# Designing a minibinder against the ribonuclease P protein

The binder covered a surface of helices, strands and loops on the protein component of ribonuclease P from Betaproteobacteria. This surface offered a hydrophobic patch bordered by positively charged lysines and arginines.

Target sequence: MPKSHRLRKANEFSSVIQFKCSASSEFLQIFAKPNNLAHSRLGLIVASKIEQLAAKRNRVKRLLRELFREQQRDLAGLDMVVRLRRPVIRDDSSRMIDEARALMLQLQRCCG

Starting binder, 69 residues in three helices: EEEEELEELEERFKRLMKRAYERYKRSGDFDALFSEIFSEVDKEDLSEDEFDLFFELFFDLLDYIERNR

Backbone model:
Amino acid sequence: MPKSHRLRKANEFSSVIQFKCSASSEFLQIFAKPNNLAHSRLGLIVASKIEQLAAKRNRVKRLLRELFREQQRDLAGLDMVVRLRRPVIRDDSSRMIDEARALMLQLQRCCG
Amino acid sequence: EEEEELEELEERFKRLMKRAYERYKRSGDFDALFSEIFSEVDKEDLSEDEFDLFFELFFDLLDYIERNR
């Protein structure tokens, strides 16, 4: 995923969070804000307090980036911050991704 | 040693959150809460794990504020 499609600085994350367009699921909370770009951007928060093993945190981030890349055209014009709320064991990965897809669609309508 | 540094950073973040919340309680200015917290952290060179820790503590604060409206 190219650097231009990532939120990287704290003020970019805070700007999205302050917009107050958000939705939550068992595994995830997602915030969204319109951006005026021809593409979407993604910020990820996967804290060690939620998932203690670094390899598992990296796996969650990879899965979400892959989904975001797949959804890029449908999400154009939005900045999104995705926060993990609960640990994801391997059997839960597809359910987390289904939740992410549903939340992203919901927020597309909220910001649209 | 690295664990000790992360614990010290977590404590610094918690003190920042507490200070900002006490000010918010007096002012009611939610935007000022964000500005105070993020101006302090913007100057830090945080690792990815430290960045995520900061935001998780910040989300804890936001959840607390929401429950106590």

All structures were computed, and each mutation's effect was inferred from the predicted interface rather than measured. Every design was compared with its parent, the best binder up to that point.

Initially, binder phenylalanines on helices 2 and 3 covered the patch around target Phe13, Ile17, Phe31 and Ile45, while acidic side chains met the basic border.

## The basic border and the hydrophobic patch

Given Phe38Leu and Glu56Ser, the binder was predicted to bind far worse. No reliable pose emerged. In the parent, Phe38 on helix 2 rested on target Ala10 and Ser14, and Glu56 on helix 3 formed a salt bridge with target Arg83, which a neutral serine could not replace.

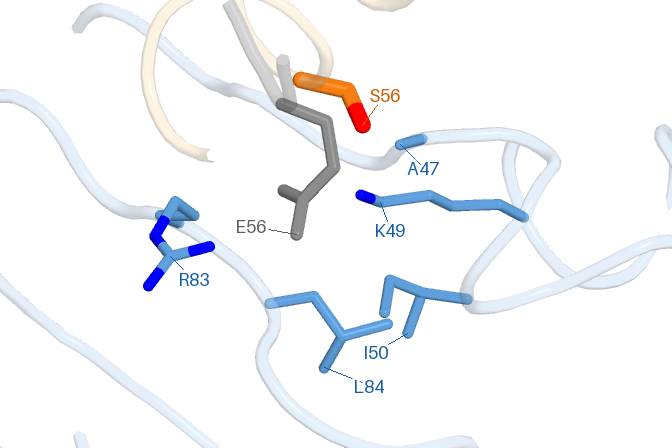
Glu56Ser near target Ala47, Ile50 and Arg83, with the old side chain gray, the new one orange and target residues blue. Here and below, any dashes link polar atoms that lie close in one sampled model; the text goes by what most predictions agree on, which may be fewer bonds.

Carrying Asp60Glu alone, the binder was probably much stronger, and it became the parent. On helix 3, Asp60 had only grazed target Arg83, whereas Glu60 formed a salt bridge with target Lys49. Binder Glu56 also gained contact with that lysine. The extra methylene plausibly brought the charge within reach.

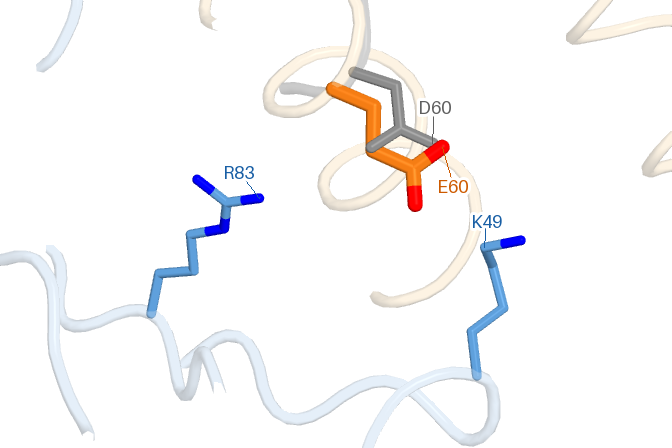
Asp60Glu with target Lys49 and Arg83.

With Arg26Lys, Phe30Glu, Asp42Glu and Phe59Leu, predicted affinity improved, and all four were kept. On helix 2, Glu30 replaced packing against target Lys20 with a salt bridge. On helix 3, Leu59 retained target Ile17, Phe31 and Arg83 but lost Ile45. Positions 26 and 42 made little or no contact. Charge pairing may have helped, although no mutation was isolated.

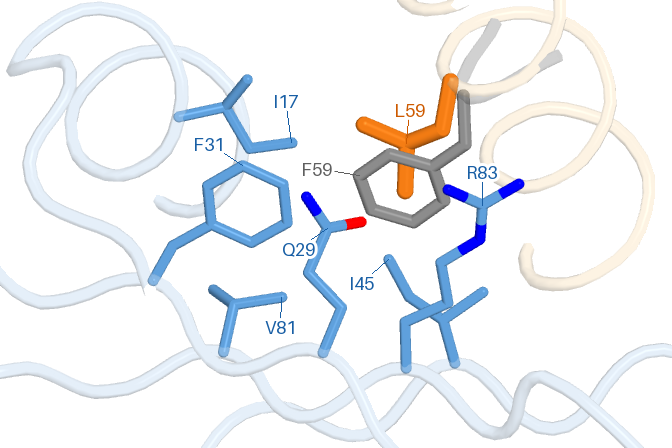
Phe59Leu among target Ile17, Phe31, Ile45 and Arg83.

Modelled affinity after Glu30Phe, Glu44Met and Leu59Phe stood below the parent's. Phe59 regained target Ile45, but the salt bridges from binder positions 30 and 60 disappeared, and loop residue 44 stayed clear of the target. The added packing apparently did not repay the lost charge pairs.

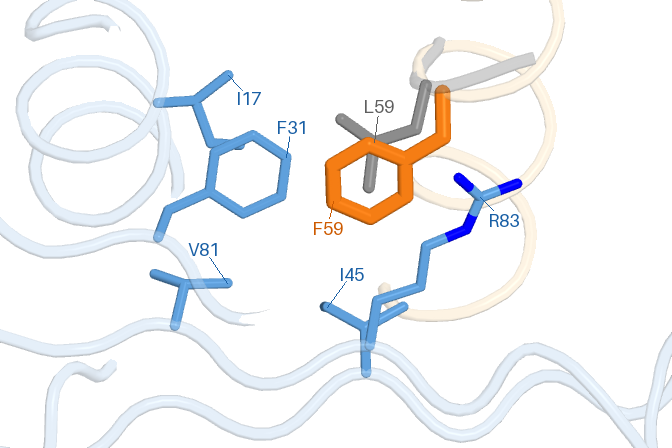
Leu59Phe among target Ile17, Phe31, Ile45 and Arg83.

## The contact face of helix 3

Phe51Ser, Glu56Arg and Glu60Asp made the binder much weaker in the prediction. The model could not place it confidently. The mutations removed a ring that had packed on target Lys9, Ala10 and Phe13, reversed the charge facing target Arg83, and undid the beneficial extension at position 60. Any could have contributed.

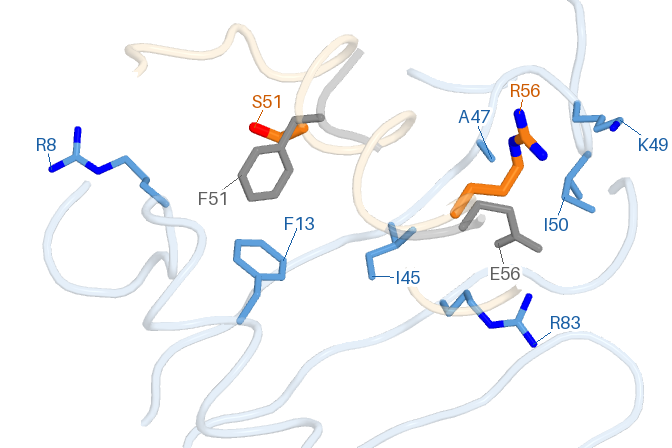
Glu56Arg and Phe51Ser with target Phe13, Ile45, Lys49 and Arg83.

In the Leu53Gln, Leu59Tyr and Glu60Trp variant, the computed interaction was greatly weakened. Tyr59 gained a hydrogen bond to target Gln29 but left Ile17. Gln53 no longer packed on target Lys49, and Trp60 could not form the salt bridge to it. Releasing that lysine was a likely cost.

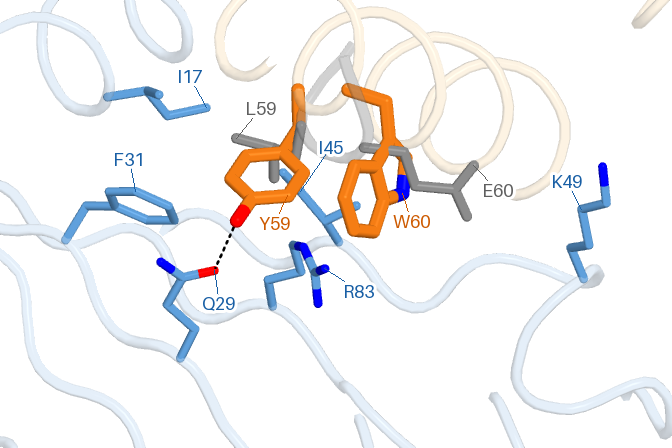
Leu59Tyr and Glu60Trp with target Gln29, Phe31, Lys49 and Arg83.

If given Glu42Lys, Glu56Asp, Leu59Val and Asp63Trp, the binder was expected to bind far worse. It adopted a different pose. Asp56 paired with target Lys61 instead of Arg83, Val59 moved to target Phe13 and Ile45, and Lys42 made no steady contact. Trp63, having lost a salt bridge to Arg83, occupied the patch Leu59 had covered, suggesting that the large ring favored a shifted arrangement.

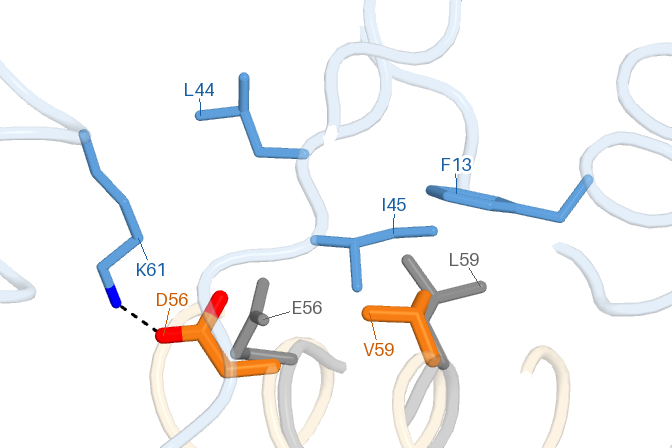
Glu56Asp and Leu59Val near target Phe13, Ile45 and Lys61, with the old binder laid onto the new pose.

Carrying Leu6Gln, Glu56Ala and Leu59Gly, the binder was probably far weaker than its parent. Its position became uncertain. Leu6 had only brushed target Ser48, so the likelier causes were the lost charge at 56 and the lost side chain at 59. Glycine also tends to destabilize helices.

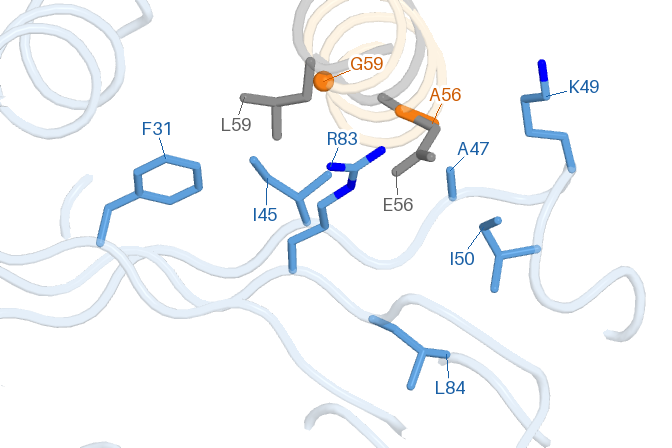
Glu56Ala and Leu59Gly near target Phe31, Lys49 and Arg83, with the variant laid onto the parent's pose.

With Phe51Lys and Leu59Ala, predicted affinity diminished sharply. Lys51 kept only target Phe13, and Ala59 only target Arg83. Binder Phe34 and Phe38 also lost some packing. Poorer hydrophobic coverage, together with a positive charge on a basic surface, offered a reasonable explanation.

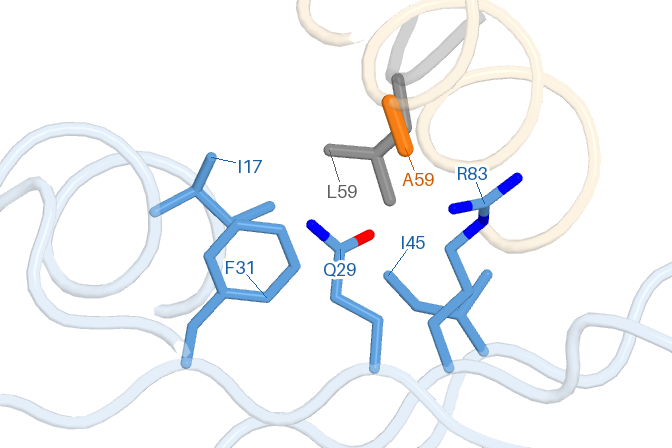
Leu59Ala with target Ile17, Phe31 and Arg83.

Computed affinity after Glu44Met and Phe55Leu stood above the parent's, and both were carried forward. Leu55 held target Phe13 and Ile45 while giving up Ala10 and Ile17, and Met44 had no steady partner. The smaller side chain may have eased the fit, but the contacts did not clearly explain the gain.

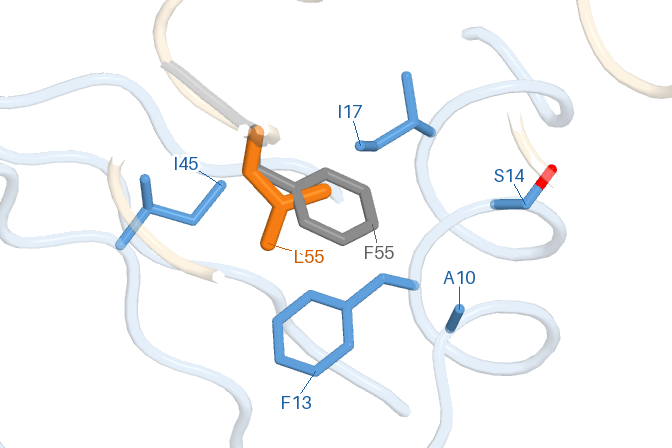
Phe55Leu among target Ala10, Phe13, Ile17 and Ile45.

## Helix 2 and the edges of the interface

Phe38Ser, Asp49Ser, Leu57Val and Asp63His made the binder much worse at binding in the model. Ser38 scarcely reached target Ala10, and Val57 lost a marginal contact with target Lys49. Positions 49 and 63 gave up salt bridges to target Arg57 and Arg83. Helix 2 also lost contacts with target Ile17, Gln18 and Lys20, suggesting that Phe38 had helped seat it.

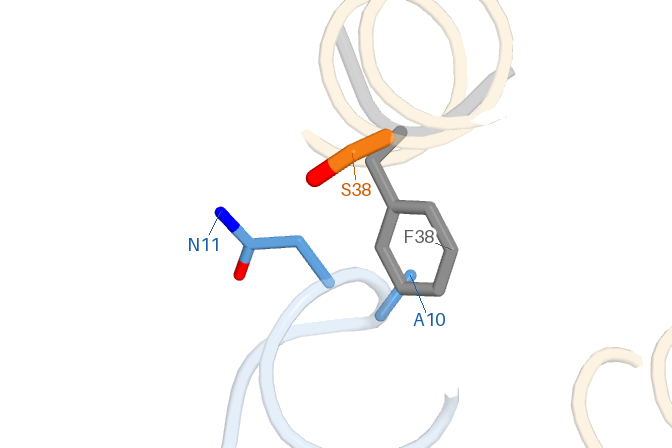
Phe38Ser near target Ala10 and Asn11, with the old binder laid onto the new pose.

In the Glu48Gln, Leu53Tyr, Glu56Ser and Asp63Lys variant, the predicted interaction was severely weakened. Tyr53 still packed on target Lys49, but the other mutations removed salt bridges to target Lys61, Arg65 and Arg83. Lys63 also sat near target Arg85, so repulsion probably compounded the losses.

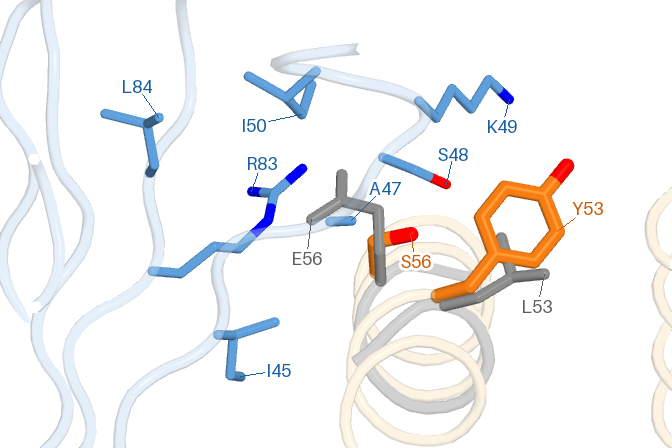
Glu56Ser and Leu53Tyr with target Ile45, Ala47, Lys49 and Arg83.

Given Glu1Ser, Leu9Ala and Asp63Glu, the binder was expected to bind better, and it became the parent. Positions 1 and 9 had no steady target contact before or after. Glu63 kept the salt bridge to target Arg83, perhaps with better geometry, though the contacts left the gain unexplained.

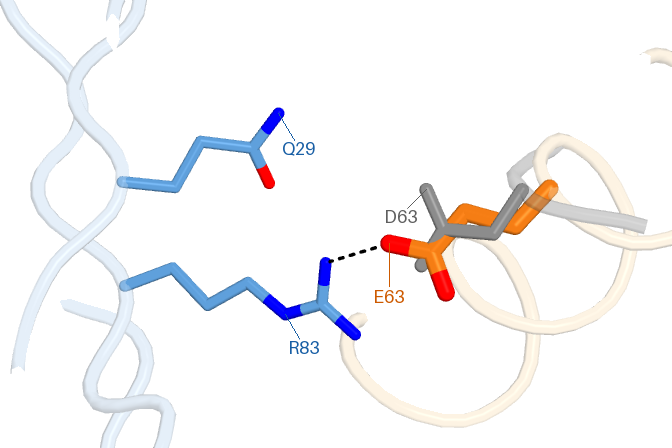
Asp63Glu with target Gln29 and Arg83.

Carrying Glu30Gly, Phe38Tyr, Asp52Met and Leu59Val, the binder was probably weaker. Tyr38 added a hydrogen bond to target Ser14, but Gly30 lost target Lys20, and Val59 kept only target Arg83. Met52 packed on target Leu44, Val46 and Lys61, yet could reproduce neither aspartate's hydrogen bond to the Val46 backbone nor its salt bridge to Lys61. These losses seemed to outweigh the new contacts.

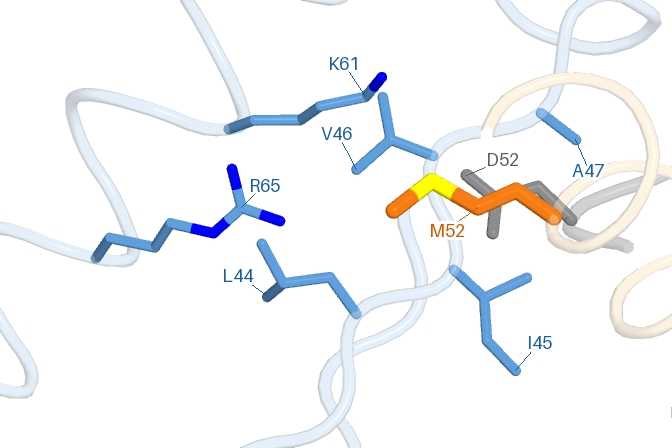
Asp52Met with target Leu44, Val46 and Lys61.

With Glu30Asp, Phe38Trp and Leu57Lys, modelled affinity fell steeply. The shorter Asp30 missed target Lys20, and Lys57 brought a like charge near target Lys49. Trp38 added packing on target Asn11, but its neighbors on helix 2 lost contacts, hinting that the larger ring displaced the helix.

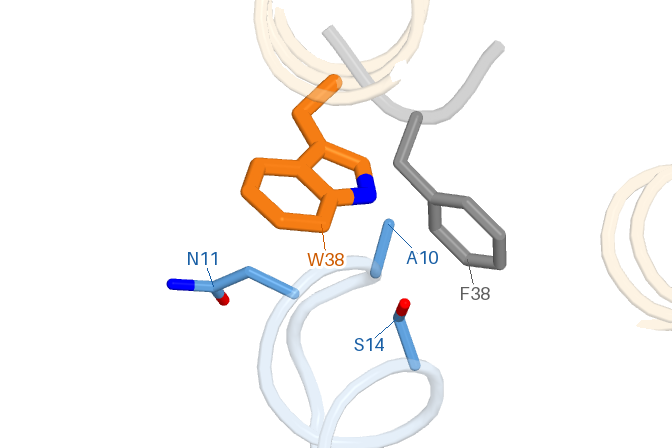
Phe38Trp with target Ala10, Asn11 and Ser14.

Predicted affinity after Glu2Leu, Glu11Arg, Glu40Ala and Leu55Val stood about level with the parent's, and the parent was retained. The first three positions had no steady target contact. Val55 lost target Phe13 but kept Ile45, suggesting some tolerance of size there.

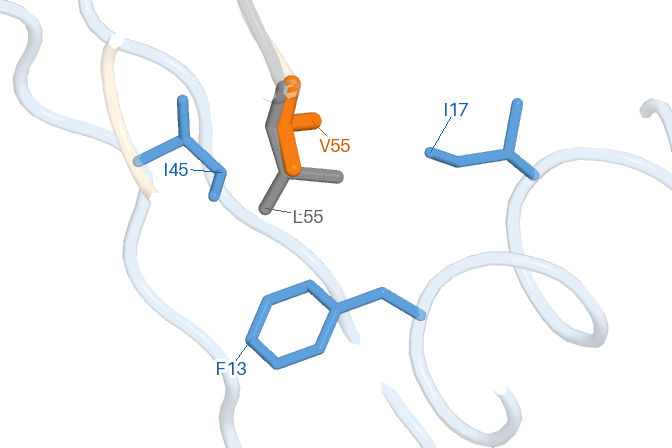
Leu55Val with target Phe13, Ile17 and Ile45.

Phe34Tyr, Glu48Val, Leu53Arg and Leu62Arg made the binder far weaker in the prediction. No dependable complex was found. Val48 could not pair with target Lys61 or Arg65, and Arg53 introduced positive charge where leucine had touched target Lys49. Tyr34 and Arg62 added polarity at positions beside target Ile17. Each was a plausible liability.

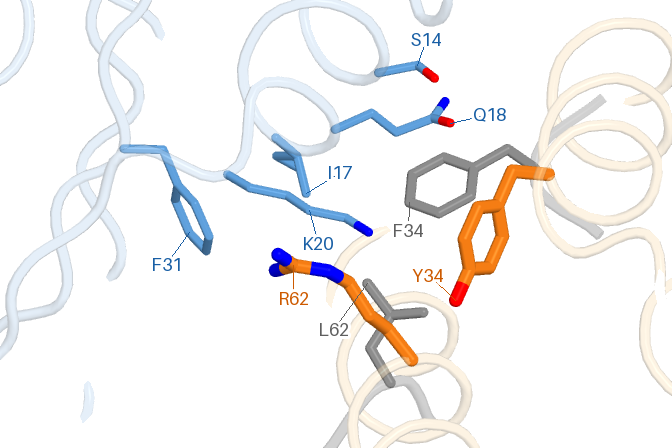
Phe34Tyr and Leu62Arg near target Ile17, Gln18 and Phe31.

## The interface as a whole

The best design was the one made by adding Glu1Ser, Leu9Ala and Asp63Glu. It also carried Arg26Lys, Phe30Glu, Asp42Glu, Glu44Met, Phe55Leu, Phe59Leu and Asp60Glu. It was predicted to bind far better than the starting binder, with a confidently modelled interface.

Final sequence: SEEEELEEAEERFKRLMKRAYERYKKSGDEDALFSEIFSEVEKMDLSEDEFDLFLELFLELLEYIERNR

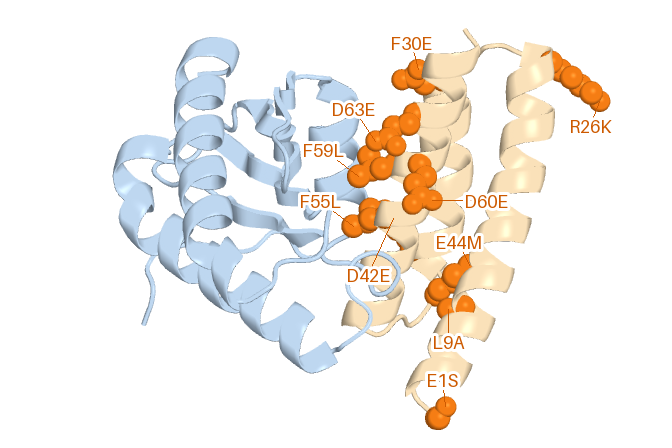
The final complex, with the target pale blue, the binder pale orange and side chains that differ from the start as orange spheres.

The predictions favored a hydrophobic center: binder Phe34, Phe38 and Phe51 against the target helix running from Ala10 to Gln18, Leu55 on target Phe13 and Ile45, and Leu59 on target Ile17 and Phe31.

Around it, they favored acids with enough reach. Binder Glu30 met target Lys20, Glu60 met Lys49, and Glu56 and Glu63 met Arg83. Binder Glu48, Asp49 and Asp52 served target Arg57, Lys61 and Arg65, with Asp52 also bonding to the Val46 backbone. Only Asp60Glu was tested alone, so the other preferences were inferred from combinations.

The predictions argued against replacing Glu56 or Phe38, shrinking Leu59 or making it aromatic, shortening the glutamates at 30 and 60, and facing the target's basic border with lysine or arginine.